A phenylalanine sits in a short loop between two strands of our target, the TfoX N-terminal domain-containing protein from a Rhodospirillaceae bacterium. Nearby runs a longer loop, rich in aromatic and basic side chains. The binder facing this surface is a nanobody.

The target: MTKHAYQRQLEALITATEIPGRCEITYKSVFGAVAAYADGEIFMTCGNFGLALKLPGDVCATLMAMGTGSPLKYFEKGHIKRNYVVLHDHALNDRARMKRLLDNSLAFIQDGRS

The starting nanobody: EVQLQESGGGLVQAGGSLRLSCAASGRTLSDYTMGWFRQAPGKEREFVAEIDWSDGDTYYADSVKGRFTISRDNAKNTVYLQMNSLKPEDTAVYYCAAKELMRGEWDYWGQGTQVTVSS

Modelled complex:
């Protein structure tokens, strides 16, 4: 999948969930992934590992226990990224849940900045 | 293709500090996860520190946590390893390395810089 396809997936999700207009959304593309940033803080990334959201640790644990998410590793033999969850397709296709998760992600990264 | 060159190694007394630099050329280092490794004589190369391409998160080997700090200056296309409270067991050749998501391996390496910590 090309970097344009990853970015379109992130953009489509952001548009469909009506993220608040106060955030400046920017993207960074590398070989194999795109990351989305709100006011300079990463909150979402997509690549060959799937689509991952930065969330509070307890929310990540709950999603994994429910079977709707998996840990994020950028590299197969690499570190698990703390506070990220790779969302499975049934979660990605649930618009109301995705809106709540994206709102939670944006609130989480704003707290981390202050 | 990224090329990496380490500098800043040398001889230092135990308890001292050194800062290693790794200058990148050919590509911008911000596109890579960057790392430091070391190899003492007769031992396997071991992971020391890593800094993430996406958010700048850092990871350290247990043996160096609290003493070493990896950082990156994108404007200078350089990654650093600040080494404090050095011990004789830190004596090694230190290597800078880079990996990209597409390949998933540490495919790009510098030539190394010697760090020697005297007791």
């Amino acid at each position: 999948m090309t970097k344009h396809a990853y970015q379109r997936q992130l953009e489509a999700l952001i548009t469909a969930t009506e993220i608040p207009g106060r955030c400046e959304i920017t993207y960074k593309s590398v070989f194999g992934a795109v990351a989305a940033y709100a006011d300079g803080e990463i909150f979402m990334t997509c690549g060959n590992f799937g689509l991952a959201l930065k969330l509070p640790g307890d929310v990540c644990a709950t999603l994994m226990a429910m079977g709707t998410g998996s840990p994020l590793k950028y590299f197969e033999k690499g570190h698990i990224k703390r506070n990220y969850v790779v969302l499975h397709d049934h979660a990605l296709n649930d618009r109301a849940r995705m809106k709540r998760l994206l709102d939670n992600s944006l609130a989480f990264i704003q707290d981390g900045r202050s | 293709e990224v090329q990496l060159q380490e500098s800043g190694g040398g001889l230092v007394q135990a308890g001292g500090s050194l800062r290693l630099s790794c200058a990148a050329s050919g590509r911008t280092l911000s596109d890579y996860t960057m790392g430091w490794f070391r190899q003492a004589p007769g031992k396997e190369r071991e992971f020391v520190a890593e800094i993430d391409w996406s958010d700048g998160d850092t990871y350290y080997a247990d043996s160096v946590k609290g003493r070493f700090t990896i950082s990156r200056d994108n404007a200078k296309n350089t990654v650093y390893l600040q080494m404090n409270s050095l011990k004789p067991e830190d004596t090694a050749v230190y290597y800078c390395a880079a990996k990209e998501l597409m390949r998933g391996e540490w495919d790009y390496w510098g030539q190394g810089t010697q760090v020697t910590v005297s007791s």

Every structure and binding outcome here is computed, not measured. Numbering runs sequentially along each chain, without an antibody scheme. Each trial mutates the incumbent, the best nanobody so far, and is compared with it. Headings name nanobody residues.

## Trial 1: Trp53 and Leu101

What would you expect W53F/L101R to do to binding? It is predicted to weaken it greatly, and no reliable complex emerges.

In the starting design, Trp53 in CDR2 lies against the target's Lys28, Val30, Ala33, Ala35 and Tyr74. Leu101 in CDR3 meets the target's Gly32, Ala33, Tyr74 and Phe75. Shrinking the ring or bringing a charge onto this largely nonpolar surface could each do harm, and the trial cannot separate them. Both are dropped.

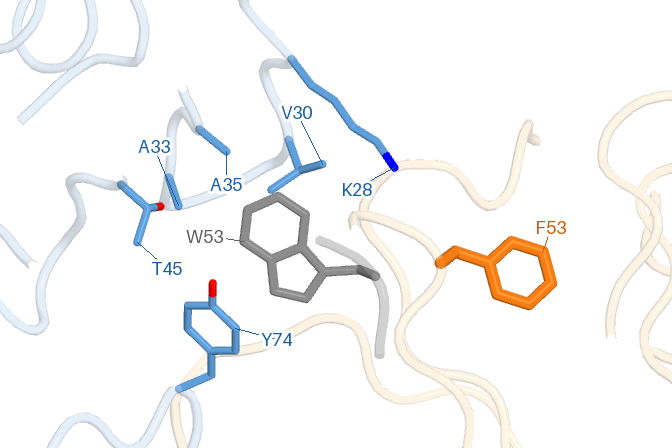
W53F laid onto the earlier pose, with the old side chain gray, the new one orange and target residues, including Lys28, Val30 and Tyr74, blue. Only one of the repeated predictions is pictured each time, with dashes for its possible hydrogen bonds; the description keeps to bonds found in a majority of the models.

## Trial 2: Tyr59

Does Y59D sacrifice binding strength? Yes, the predicted loss is large.

Tyr59 in CDR2 rests against the target's His79, while the aspartate variant cannot be placed with confidence. A short carboxylate probably cannot replace the broad surface of a ring, even beside a basic loop. Tyrosine stays.

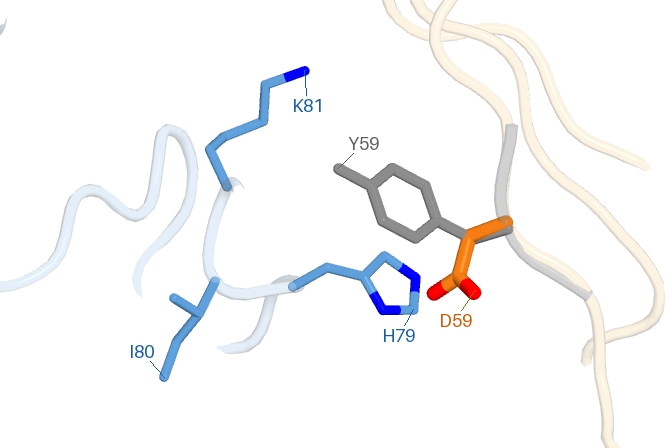
Y59D laid onto the earlier pose, beside the target's His79, Ile80 and Lys81.

## Trial 3: Arg27 and Tyr59

Which way does R27S/Y59F move binding? Sharply downward in the prediction, with no dependable pose.

Arg27 in CDR1 only grazes the target's Phe31. Phenylalanine at 59 preserves the ring that meets the target's His79 but lacks the hydroxyl. That hydroxyl may matter, or the arginine may do more than its contact suggests. Neither mutation is kept.

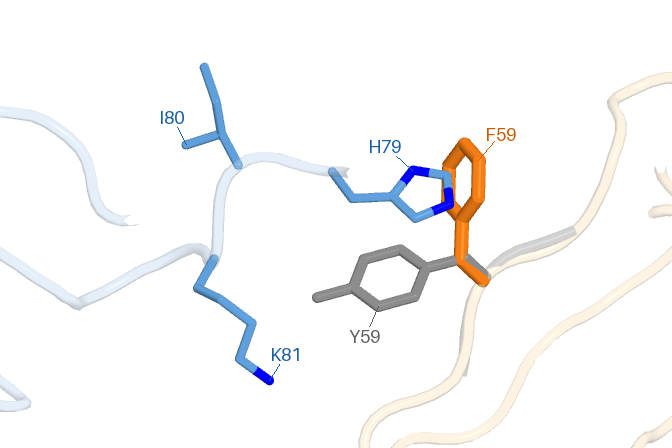
Y59F laid onto the earlier pose, near the target's His79, Ile80 and Lys81.

## Trial 4: Ser30 and Lys99

How does S30G/K99N look for binding? Promising: predicted binding improves, and this becomes the incumbent.

Gly30 in CDR1 keeps serine's backbone hydrogen bond to the target's Lys28, and Asn99 in CDR3 touches the target's Phe75 as lysine did. The differences lie elsewhere. The nanobody's Gly104 gains a backbone hydrogen bond with the target's Lys77, and its Glu105 settles against that lysine. Its Asp55 reaches the target's Ile42, while its Asp52 leaves the target's Tyr74. Removing a positive charge may help CDR3 approach the basic loop, but neither mutation can be credited alone.

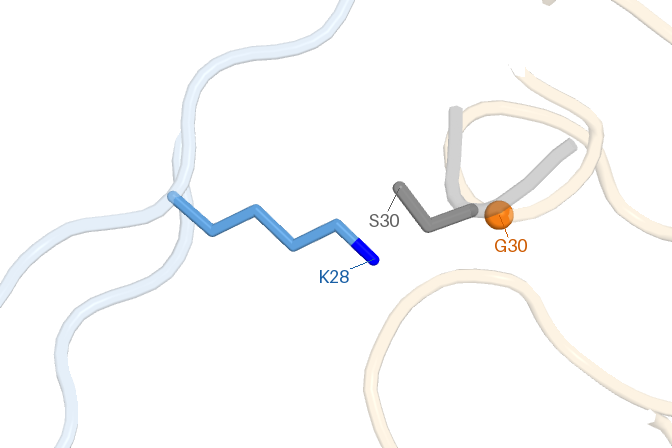
S30G beside the target's Lys28.

## Trial 5: Gly104

Does the nanobody bind better with G104I? No, it is predicted to bind far worse, and its placement becomes uncertain.

Gly104 in CDR3 bonds backbone to backbone with the target's Lys77. A bulky, branched isoleucine probably obstructs that close approach or disfavors the loop shape it requires. Glycine remains.

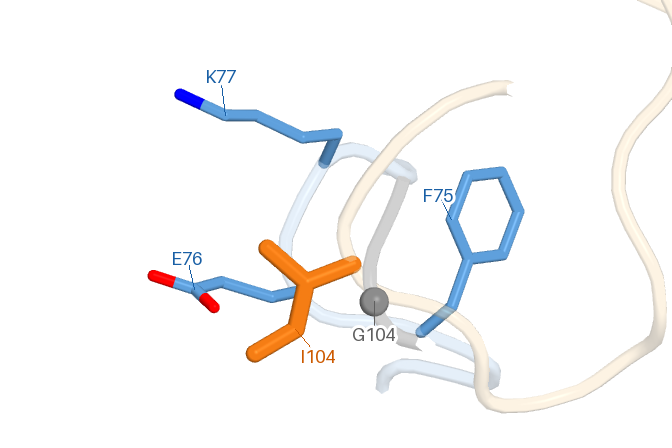
G104I laid onto the earlier pose, next to the target's Phe75, Glu76 and Lys77.

## Trial 6: Arg103

What should R103I do to the strength of binding? Probably weaken it, according to the prediction, so arginine stays.

Either side chain at this CDR3 position merely brushes the target's Phe75. Farther off, the nanobody's Asp55 loses touch with the target's Ile42. These contacts offer no clear explanation.

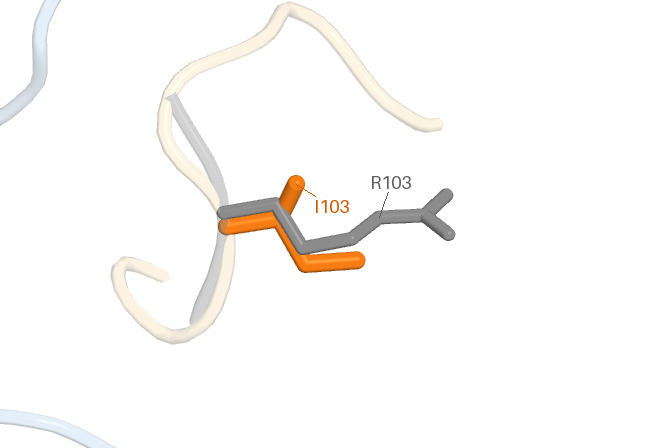
R103I, with no target residue close enough to be drawn.

## Trial 7: Leu101

Does L101F give up binding strength? No, predicted strength improves, and the variant takes over as incumbent.

By now Leu101 contacts the target's Gly32 and Tyr74. Phenylalanine trades those for the target's Phe31, in the short loop. Two aromatic rings can share a broad nonpolar surface, which plausibly explains the gain. It comes even though the nanobody's Asp55 slips away from the target's Ile42.

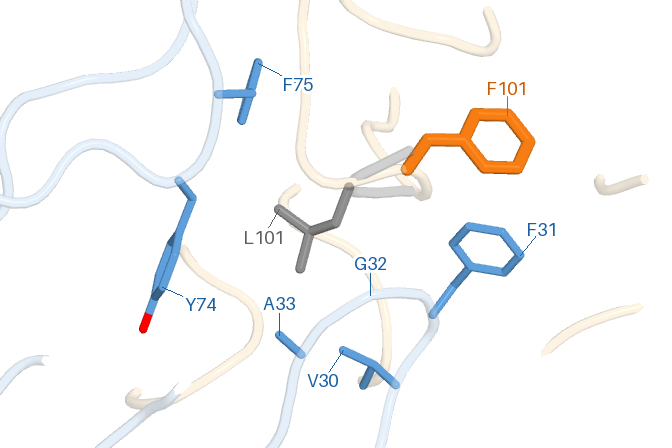
L101F among target residues including Phe31, Gly32 and Tyr74.

## Trial 8: Phe101

In which direction does F101V take binding? Downward: computed binding deteriorates, and phenylalanine is retained.

Valine leaves the target's Phe31 for its Gly32 and Phe49. The nanobody's Met102 takes up contact with Phe31, and its Asp55 returns to the target's Ile42, but these additions do not compensate. With both leucine and valine trailing phenylalanine, position 101 appears to favor a ring.

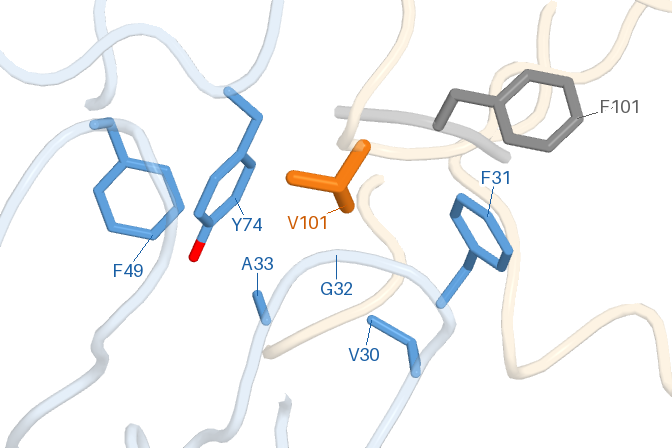
F101V near the target's Phe31, Gly32 and Phe49.

## Trial 9: Asp52

How does D52L look? Very poor; predicted binding falls steeply, with no trustworthy complex.

Asp52 in CDR2 lies against the target's Lys81 and forms a salt bridge with it. Leucine is roughly similar in shape but uncharged, so the lost charge pairing is the likely cause. The incumbent stands.

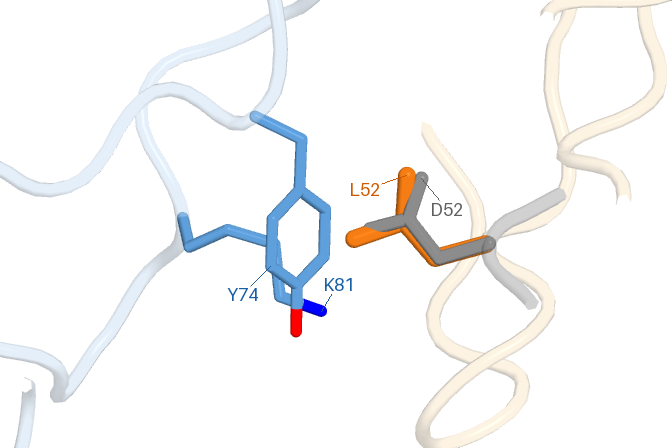
D52L laid onto the earlier pose, by the target's Tyr74 and Lys81.

## Trial 10: Asp31 and Tyr59

Is binding any better with D31E/Y59E? No, the prediction is much worse, and the pose is unresolved.

Asp31 in CDR1 touches the target's Val30. In this incumbent, Tyr59 spans the target's His79, Lys81 and Arg82 and hydrogen bonds to the Arg82 backbone. Replacing it with an acid echoes Y59D, though lengthening residue 31 may contribute too. Both mutations are discarded.

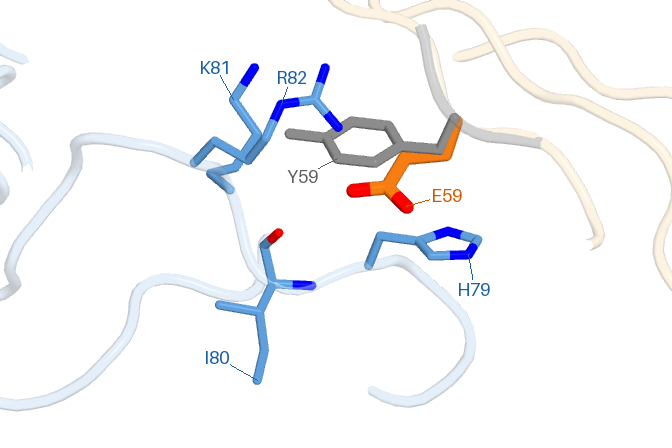
Y59E laid onto the earlier pose, alongside the target's His79, Lys81 and Arg82.

## Trial 11: Glu105

What would you expect from E105D? It is predicted to strengthen binding, and it joins the incumbent.

Both acids at this CDR3 position lie against the target's Lys77, and no other contact changes. The shorter aspartate may hold its charge near the lysine with less flexibility to lose, but the contacts themselves do not explain the gain.

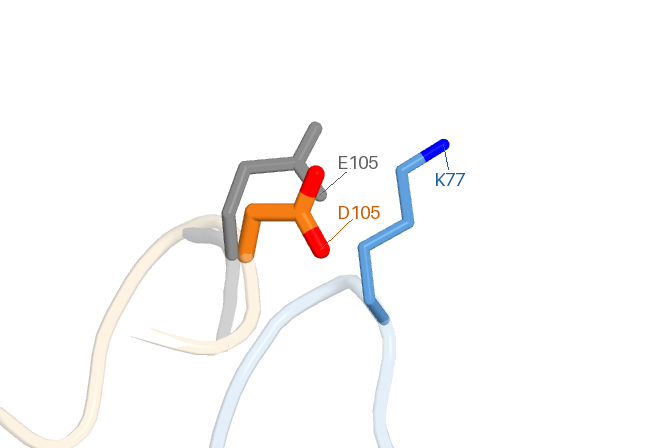
E105D beside the target's Lys77.

## Trial 12: Asp55 and Asp105

Does D55E/D105G cost binding strength? Yes, predicted binding weakens, and both aspartates stay.

Asp55 in CDR2 forms a salt bridge with the target's Lys81 and a hydrogen bond with its Tyr84. Glutamate keeps the hydrogen bond and touches the target's Ile42, but switches its salt bridge to the target's Lys54. Next door, the nanobody's Ser54 loses its hold on the target's Tyr74. In CDR3, Gly105 only skims the target's Lys77 and Phe75. Either disturbance could account for the decline.

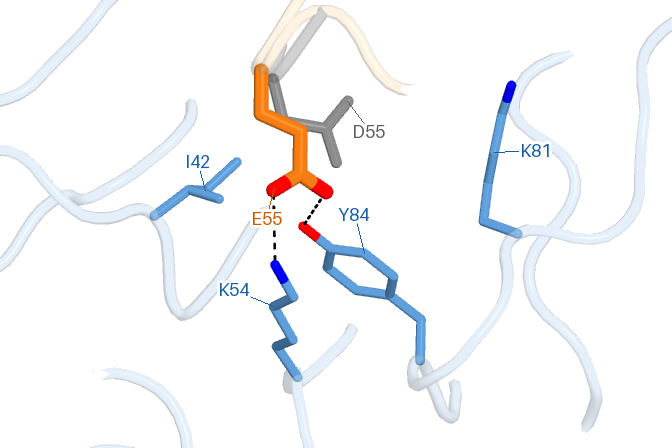
D55E among the target's Ile42, Lys54, Lys81 and Tyr84.

## Trial 13: Ser54 and Tyr59

Which way does binding go with S54L/Y59W? Far downward in the model, so neither mutation is kept.

Ser54 in CDR2 hydrogen bonds to the target's Tyr74 and, through its backbone, to the target's Tyr37. Leucine loses both bonds and sits against the target's Ala35, Ile42 and Tyr74, while the nanobody's Trp53 loses contact with Ala35 and Tyr74. Trp59 covers the same residues as tyrosine but lacks the bond to the target's Arg82 backbone. Crowding at 54 is plausible, though the blame may be shared.

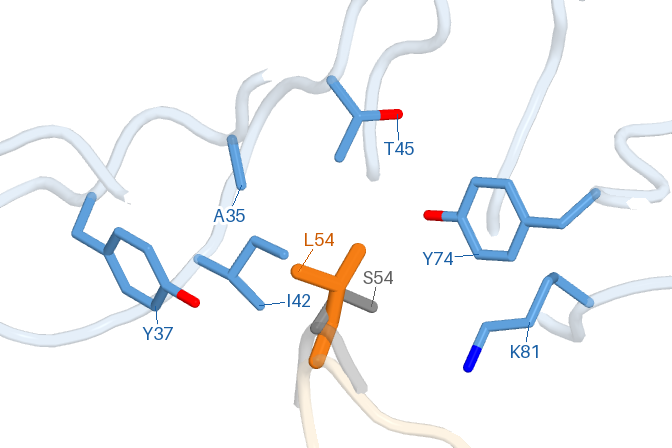
S54L surrounded by target residues including Ala35, Tyr37, Ile42 and Tyr74.

## Trial 14: Ser54

What is the outlook for S54R? Poor: predicted binding drops heavily, and no convincing pose is found.

Arginine is probably too large for serine's place by the target's Tyr37 and Tyr74. It would also bring positive charge near the target's Lys28 and Lys81. Serine stays.

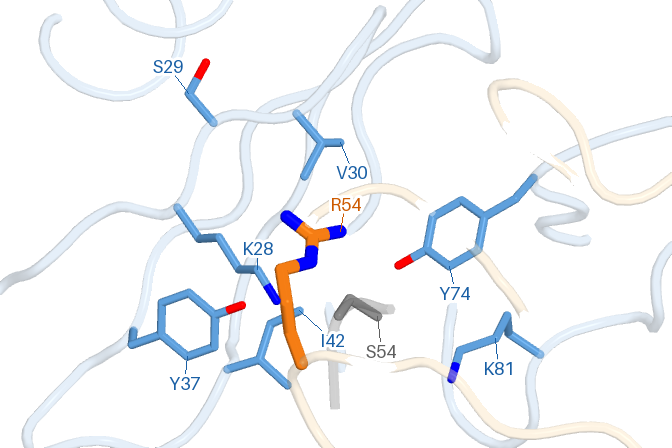
S54R laid onto the earlier pose, near the target's Lys28, Tyr37, Tyr74 and Lys81.

## Trial 15: Ser54 and Asn99

Does the nanobody bind better with S54M/N99Y? No, computed binding is far worse, and the arrangement is unreliable.

Methionine replaces the small hydroxyl-bearing side chain beside the target's Tyr74, and tyrosine adds bulk where Asn99 meets the target's Phe75. The result fits limited room at 54, but says little about tyrosine at 99 on its own. The incumbent is unchanged.

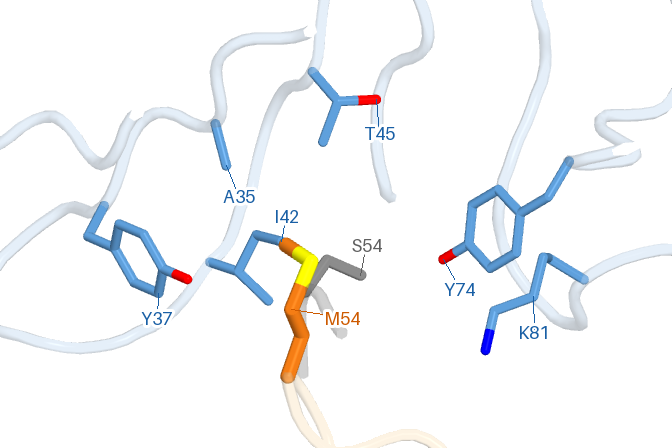
S54M near the target's Tyr37, Ile42 and Tyr74.

## Trial 16: Glu100

What might E100D do to binding? The prediction is a large weakening, so glutamate is kept.

Glu100 in CDR3 lies against the target's Phe31, which the shorter aspartate hardly reaches. The nanobody's Phe101 also leaves that ring, moving to the target's Val30 and Tyr74. In CDR2, Asp52 regains Tyr74, but Glu50 no longer presses against the target's His79, and Tyr59 loses its bond to the target's Arg82. Glutamate's extra length seems to help seat CDR3 on Phe31, with effects across the interface.

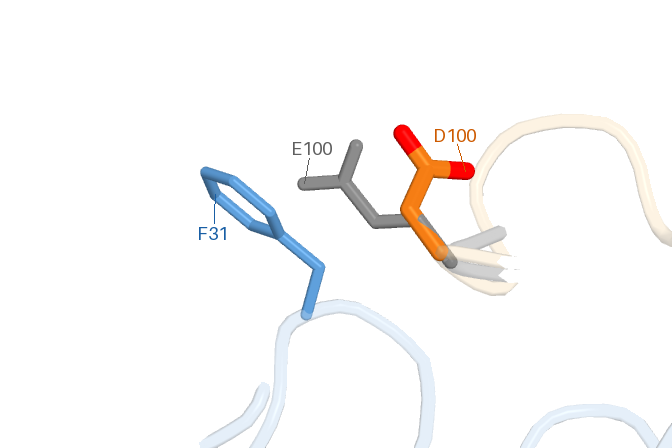
E100D beside the target's Phe31.

## Trial 17: Ser54

Does S54E sacrifice binding strength? Yes, a great deal in the prediction, and it is not adopted.

Locally, glutamate looks attractive. It keeps the hydrogen bonds to the target's Tyr37 and Tyr74, touches its Ile42 and adds a salt bridge with its Lys81. Yet the nanobody's Phe101 shifts from the target's Phe31 to its Val30, Gly32 and Ala33. The nanobody's Thr33 loses the target's Phe75, and its Met102 loses the target's Ala33. Accommodating a longer side chain at 54 apparently costs more elsewhere than it earns.

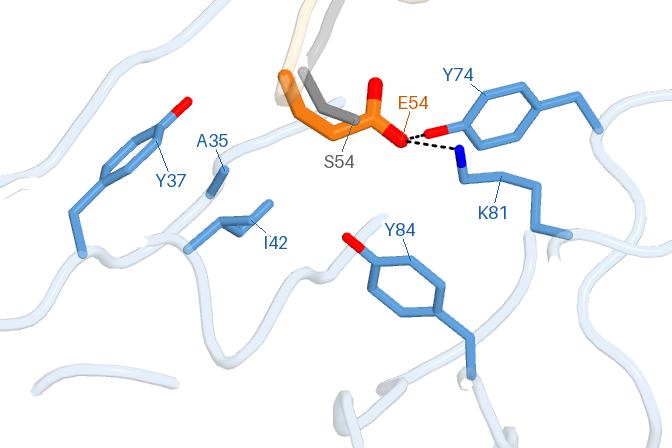
S54E among target residues including Tyr37, Tyr74 and Lys81.

## What this target wants

The best design is the incumbent from trial 11, carrying S30G/K99N/L101F/E105D. It is predicted to bind far better than the start, with a confidently modelled interface.

Its sequence: EVQLQESGGGLVQAGGSLRLSCAASGRTLGDYTMGWFRQAPGKEREFVAEIDWSDGDTYYADSVKGRFTISRDNAKNTVYLQMNSLKPEDTAVYYCAANEFMRGDWDYWGQGTQVTVSS

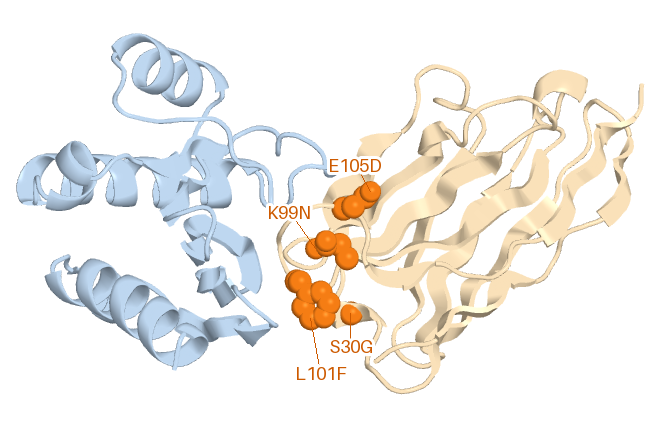
The whole final complex, with the target pale blue, the nanobody pale orange and the side chains that differ from the start as orange spheres.

In CDR2, the predictions favor keeping the original chemistry. Trp53 covers the target's strand surface around Val30 and Ala35, though it was never mutated alone. Small, polar Ser54 fits by the target's Tyr37 and Tyr74. The nanobody's acids meet the target's long loop: Glu50 with His79, Asp52 and Asp55 with Lys81, and Asp57 with Arg82. Tyr59 supplies both a ring and a hydrogen bond along that same loop.

In CDR3, they favor full-length Glu100 and aromatic Phe101 against the target's Phe31. Gly104 allows backbone bonding with the target's Glu76 and Lys77, and a short acid at 105 sits against that lysine. Gly30 in CDR1 and Asn99 are supported only as a pair.

The predictions argue against bulk at nanobody positions 54 and 104, losing the charge at 52, replacing Tyr59, shortening 100 or 101, and putting isoleucine at 103. Even a new salt bridge can accompany a worse prediction when the rest of the nanobody shifts out of place.